# Side-chain substitutions in a minibinder against enhancer of rudimentary

The starting design was an 84-residue minibinder, modelled with one strand and two helices against its target, Protein enhancer of rudimentary from Bilateria.

Target: MSHTILLVQPGARPETRTYCDYESVNECMEGVCKIYEEHLKRRNPNTPTITYDISQLFDFIDTLIDISCLVYQKSTNTYAPYNKDWIKEKIYVLLRQAAFSPNA

Starting design: QRPGFVALRVRGHTLYFLLGQVPEIAALYLYYDDPDAGEAFARKLSRSTRRELIRIARRNLRRSRDPELRRILREFIRVLEEMQ

Folding the sequences together gives this model.
Amino acid sequence: MSHTILLVQPGARPETRTYCDYESVNECMEGVCKIYEEHLKRRNPNTPTITYDISQLFDFIDTLIDISCLVYQKSTNTYAPYNKDWIKEKIYVLLRQAAFSPNA
Amino acid sequence: QRPGFVALRVRGHTLYFLLGQVPEIAALYLYYDDPDAGEAFARKLSRSTRRELIRIARRNLRRSRDPELRRILREFIRVLEEMQ
Repeated sequence: MSHTILLVQPGARPETRTYCDYESVNECMEGVCKIYEEHLKRRNPNTPTITYDISQLFDFIDTLIDISCLVYQKSTNTYAPYNKDWIKEKIYVLLRQAAFSPNA
Repeated sequence: QRPGFVALRVRGHTLYFLLGQVPEIAALYLYYDDPDAGEAFARKLSRSTRRELIRIARRNLRRSRDPELRRILREFIRVLEEMQ
């Protein structure tokens, strides 16, 4: 498992920058999805079920001033930075795999 | 825990931290990448976390031979000390 630090700046002011950490890349990508899902819940408080397609999630990610993550590399004992496009790709892979899994 | 340190690789430089220093790693990376963002982030940390971050920056300054990295670390230390 690769410890992953998510860095997000949702608004233009640098003071809005924050972090969360996760035990794995997949858990981090699930966390990004959850951020969007909480955003939808706040906008739609009377809706018991929230649904979205991946293009809506990616559009939300594009509204953030910045998003990146630092992924622990066990082989070199280093954290390496990855950008928004990498994050989108990992989310796509995660959600595609979940759609084809009978236990998901 | 393994030897008690981990590295951050940022654009040709390597910085060293103790394992589990997540806010310190984030702060130094952000300062390196965008000084305004890193400074704003560091201001929100606790005084004790900023003190540890100064210690980390000084340790890395002593280890580094790269003039540009040394300049960045000195500037960050000055900024952090002003927050204390």

The binder's first strand paired with the target backbone at N77 and Y79. Its first helix lay across the target's sheet, covering I5, L7, Y19 and L70, and its second helix met target residues P14 to Y19. All structures were computed, and each substitution's effect was inferred from predictions rather than measured.

## Step 1: Position 29

Y to R at position 29 ranked worse than the starting design, which remained the parent, the best design so far. The tyrosine had rested on target L7, L70 and P81, whereas the variant could not be placed reliably. A charge probably suited this nonpolar patch poorly.

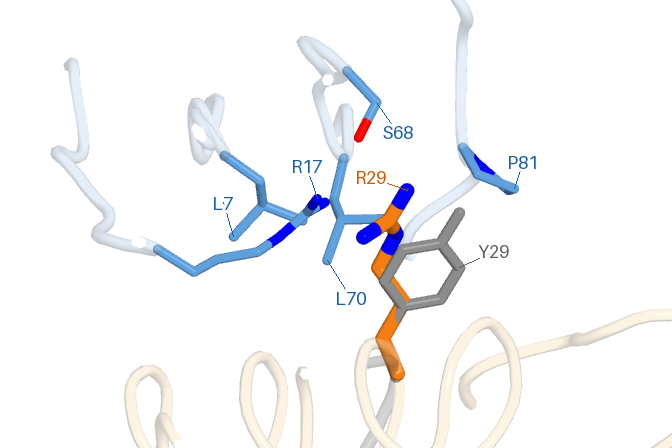
Y to R at position 29, overlaid on the parent's pose, with the old side chain gray, the new one orange, and target L7, R17, S68, L70 and P81 blue. Here and below, any dashes link polar atoms that lie close in one sampled model; the text follows the consensus of the predictions, so the two can differ.

## Step 2: Position 29

Y to W at position 29 reduced predicted binding. Again, no dependable pose emerged. Tryptophan is aromatic too, but its larger ring system may not have fitted among target L7, L70 and P81.

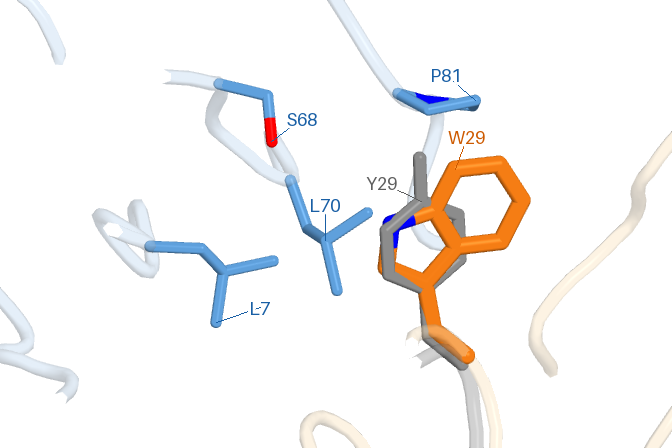
Y to W at position 29, with target L7, S68, L70 and P81.

## Step 3: Position 19

L to R at position 19 improved predicted binding and was carried forward. Neither residue in this binder loop touched the target consistently, so the contacts did not explain the gain.

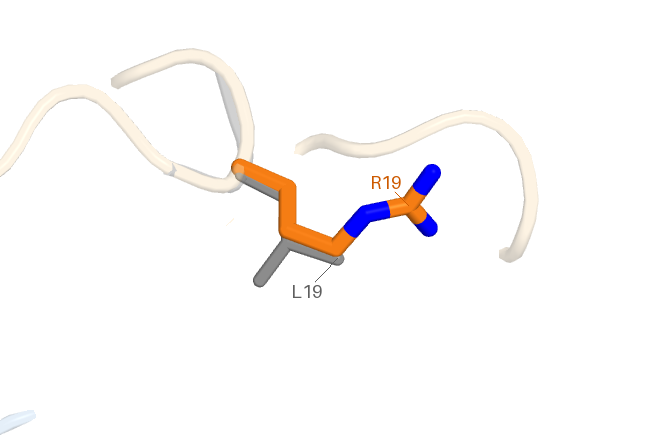
L to R at position 19, with no target residue near enough to draw.

## Step 4: Position 5

With F to E at position 5, predicted affinity increased greatly, and the variant became the parent. Both residues made the same backbone hydrogen bond to target N77. Glutamate may have suited an exposed strand position better, although the contacts offered no explanation.

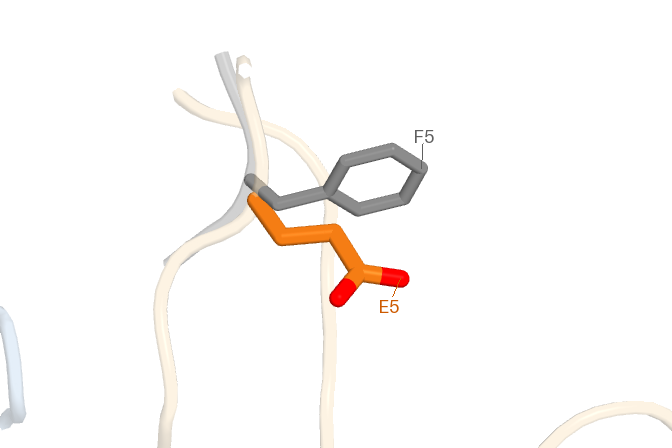
F to E at position 5, with no target residue in drawing range.

## Step 5: Positions 19 and 29

R to Y at position 19, together with Y to L at position 29, ranked far worse. In the parent, binder R19 now hydrogen-bonded to target Y72 and N77, while binder Y29 covered its nonpolar patch. The variant had no trustworthy placement, and either substitution could have been responsible.

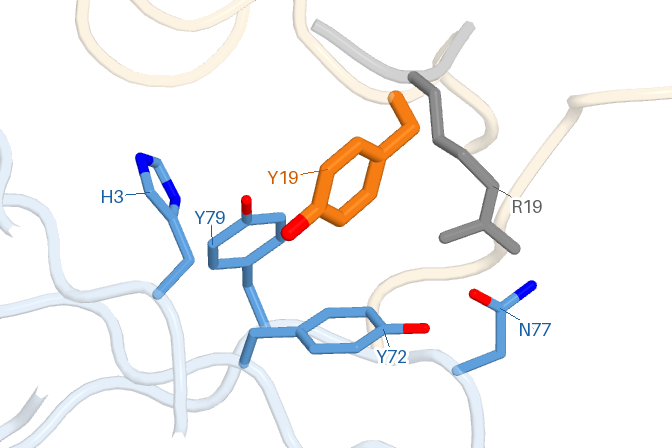
R to Y at position 19, overlaid on the parent's pose, with target H3, Y72, N77 and Y79.

## Step 6: Positions 30 and 33

L to N at position 30 with D to T at position 33 was computed to be favorable, and both entered the parent. The leucine had touched target L7 and R17; asparagine gave up L7 but stayed against R17 and hydrogen-bonded to it. Threonine made no lasting contact but removed a negative charge near target D66.

Elsewhere, binder V22, A26 and F41 gained contacts with target H3, Y19 and R17, respectively, while binder P23 eased away from target Y19. The new hydrogen bond, reduced repulsion or both may have helped.

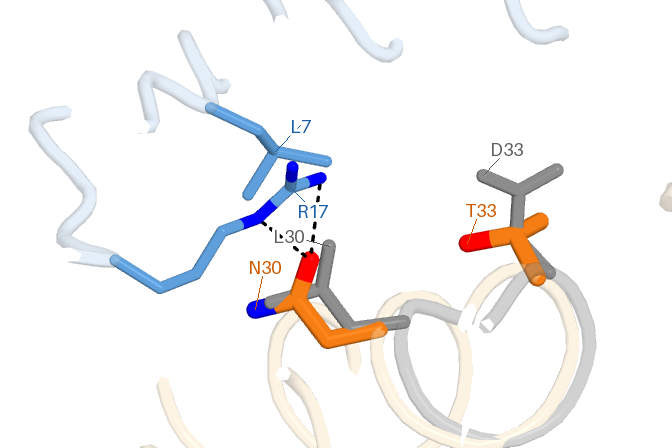
L to N at position 30 and D to T at position 33, with target L7 and R17.

## Step 7: Position 22

Predicted affinity decreased with V to F at position 22. Valine had nestled among target H3, I5, Y19 and D21. Phenylalanine kept all but Y19, which binder P23 touched instead, suggesting that the ring fitted this site less well than a compact side chain.

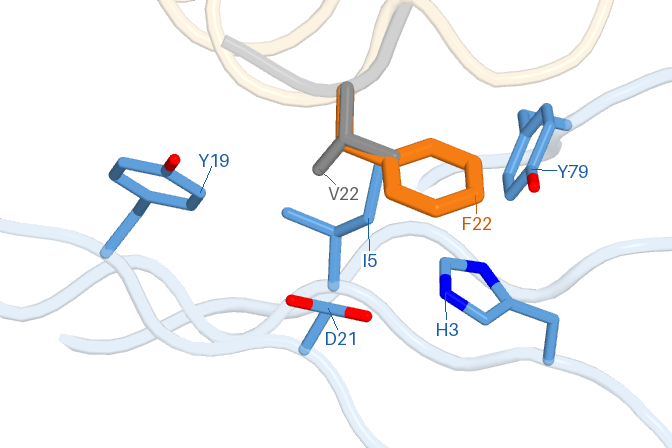
V to F at position 22, with target H3, I5, Y19, D21 and Y79.

## Step 8: Position 9

R to K at position 9 left predicted binding unchanged, and the parent was kept. Both residues paired with target Y79 backbone to backbone, an interaction that requires no particular side chain.

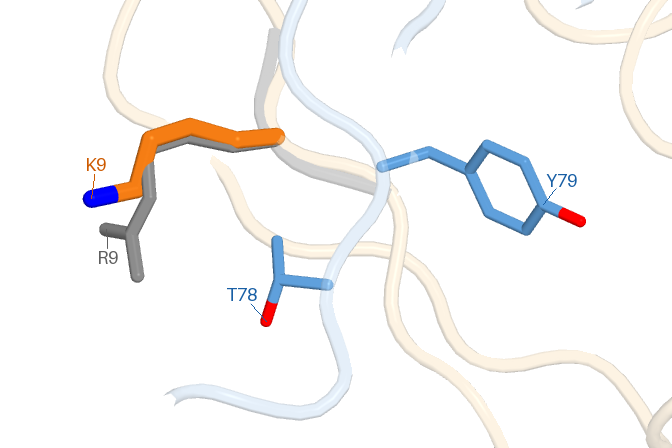
R to K at position 9, with target T78 and Y79.

## Step 9: Position 23

P to K at position 23 ranked about level with the parent and was not adopted. Lysine leaned on target Y19, which proline had only grazed, and binder V6 gained contacts with target Y72 and N77. The added contact brought no evident benefit.

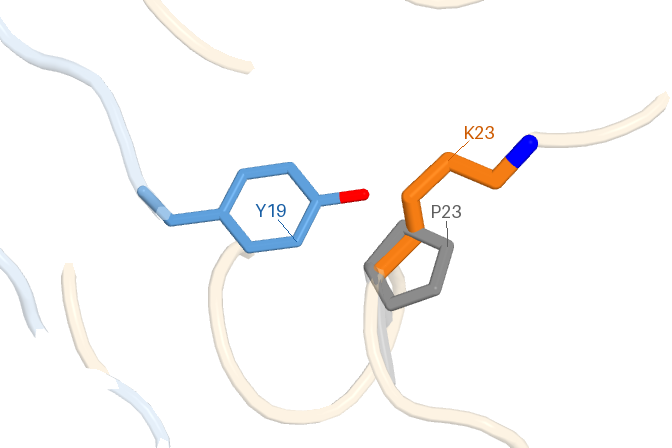
P to K at position 23, with target Y19.

## Step 10: Position 36

D to M at position 36 was computed to be neutral, so aspartate stayed. In the second helix, methionine turned a glancing contact with target P14 into fuller packing, perhaps too peripheral to matter.

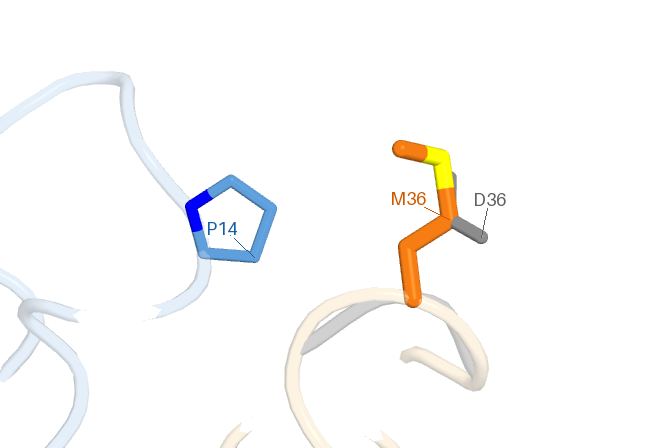
D to M at position 36, with target P14.

## Step 11: Positions 5 and 9

E to L at position 5 plus R to F at position 9 sharply reduced predicted binding. The backbone hydrogen bonds to target N77 and Y79 persisted, leaving the loss unexplained by contacts. Hydrophobic replacements for charged residues may have disfavored this strand, consistent with step 4, but neither substitution was tested alone.

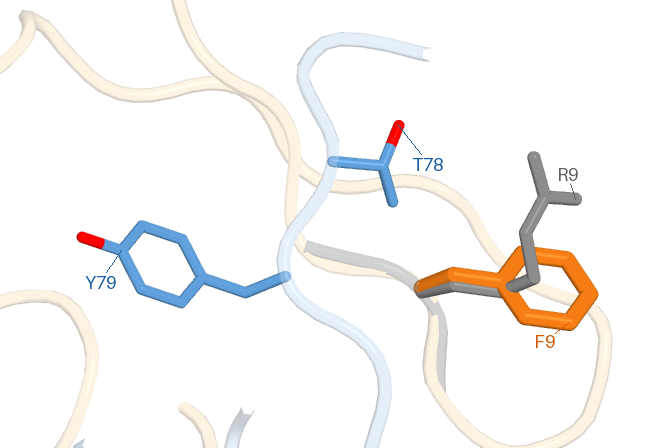
R to F at position 9, with target T78 and Y79.

## Step 12: Positions 23 and 26

P to Y at position 23 with A to M at position 26 ranked far worse. Both original residues had lain by target Y19. In a shifted pose, the tyrosine reached target L7, S68 and L70, hydrogen-bonding to S68, and the methionine met target L70 and Y79. Binder V22 lost target H3 and D21, and binder I25 lost target I5. The new contacts apparently did not compensate.

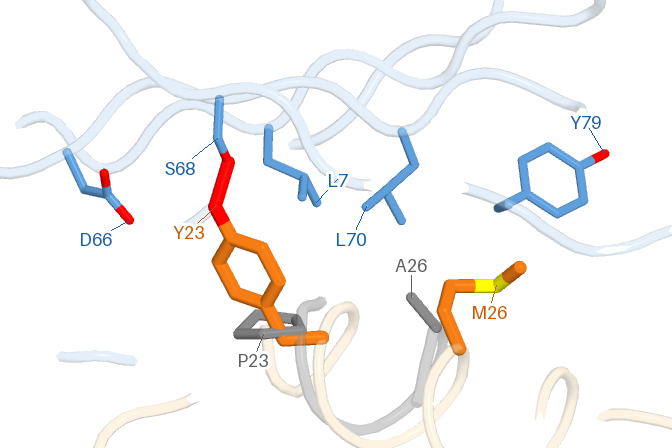
P to Y at position 23 and A to M at position 26, with the parent overlaid on the new pose beside target L7, D66, S68, L70 and Y79.

## Step 13: Position 26

Alone, A to M at position 26 was computed to be strongly unfavorable. The residue exchanged target Y19 for L70, the pose shifted, and binder V22 and I25 lost the same contacts as in step 12. Methionine was therefore sufficient for the disruption, probably because the helix needed a small residue here to sit close to the sheet.

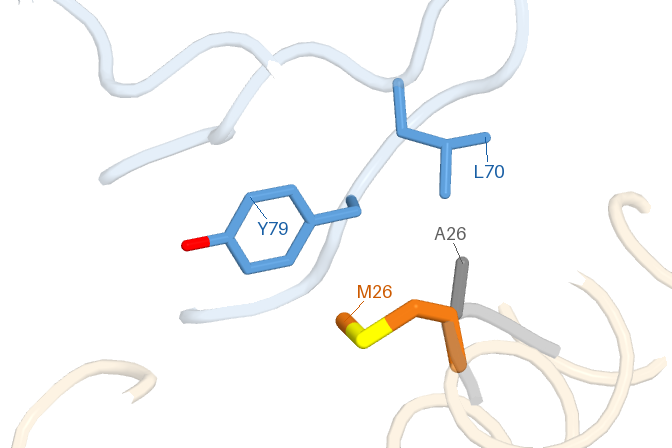
A to M at position 26, with the parent overlaid on the new pose beside target L70 and Y79.

## Step 14: Position 9

Predicted binding was unchanged by R to M at position 9, and arginine was retained. Backbone pairing with target Y79 survived, and the positive charge appeared dispensable.

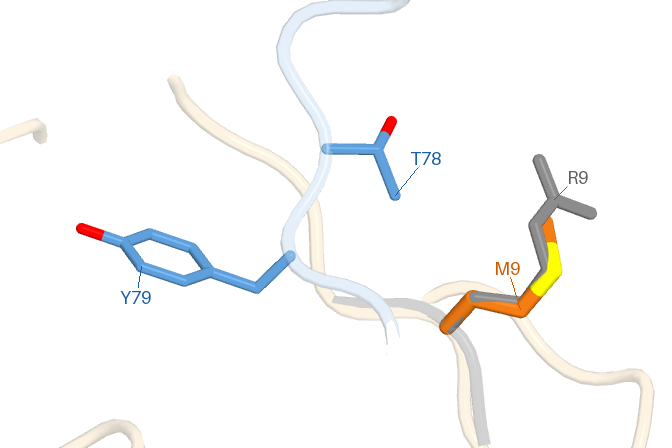
R to M at position 9, with target T78 and Y79.

## Step 15: Position 29

With Y to Q at position 29, predicted affinity decreased steeply. Glutamine still reached target L7 and L70 but not P81, and binder F41 lost target R17. Along with the arginine and tryptophan variants, this suggested that the patch favored both the size and the flat ring of tyrosine.

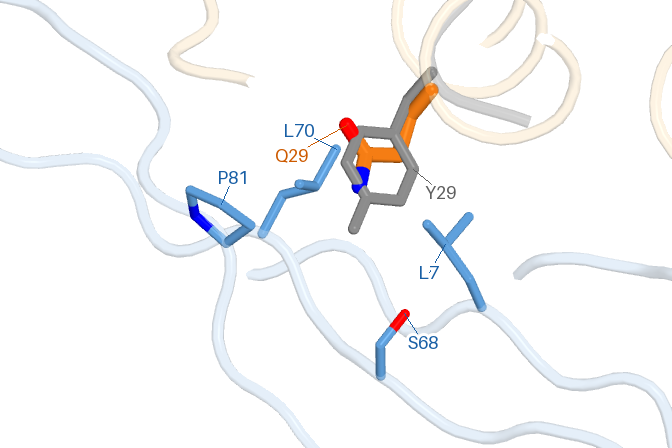
Y to Q at position 29, with target L7, S68, L70 and P81.

## Step 16: Position 19

R to K at position 19 ranked about the same, leaving the parent in place. Lysine lacked arginine's hydrogen bonds to target Y72 and N77, while binder V6 gained packing against both. Either those bonds contributed little or the packing offset their loss.

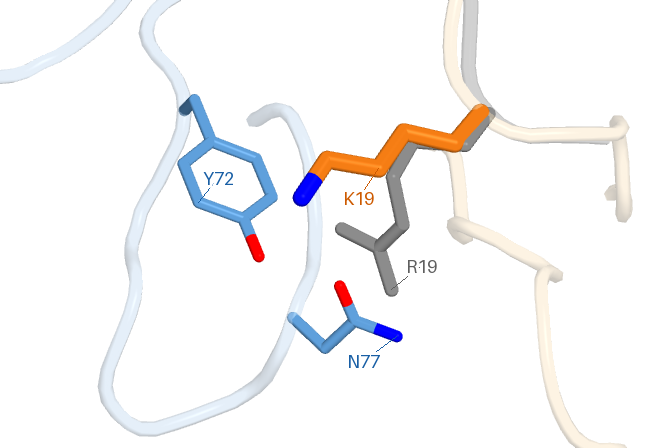
R to K at position 19, with target Y72 and N77.

## Step 17: Position 22

V to H at position 22 greatly reduced predicted binding. The binder adopted a different pose, in which histidine hydrogen-bonded to target D66 and touched S68 and N83. The larger, polar ring was probably a poor match for valine's site among target H3, I5, Y19 and D21.

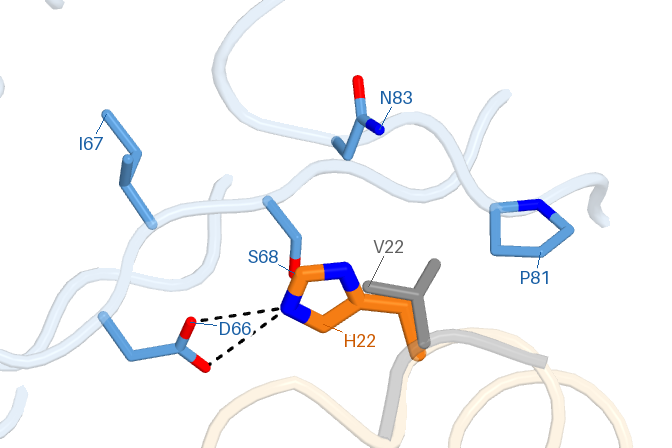
V to H at position 22, with the parent overlaid on the new pose beside target D66, I67, S68, P81 and N83.

## The final design and what the target favored

The best design was the parent from step 6, which carried E5, R19, N30 and T33 and ranked far better than the start.

Final design: QRPGEVALRVRGHTLYFLRGQVPEIAALYNYYTDPDAGEAFARKLSRSTRRELIRIARRNLRRSRDPELRRILREFIRVLEEMQ

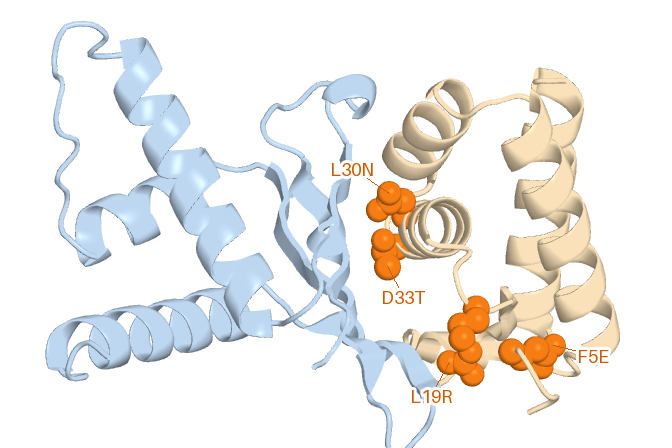
The final complex, with the target pale blue, the binder pale orange and side chains that differ from the start as orange spheres.

The predictions favored a first helix fitted closely to the target's sheet: compact, nonpolar V22 by target I5 and Y19, small A26 over target Y19, and the ring of Y29 on target L7, L70 and P81. Further along, they favored neutral, polar N30 and T33 as a pair, giving a hydrogen bond to target R17 and no like charge beside target D66. In the second helix, binder F41 and K44 held the region around target R17, though neither was varied.

The binder's strand held target N77 and Y79 through its backbone. Glutamate was preferred to phenylalanine at position 5, while position 9 accepted arginine, lysine or methionine. Either arginine or lysine served at loop position 19.

The predictions argued against extra bulk at binder positions 22 and 26, replacing Y29, and making positions 5 and 9 hydrophobic together.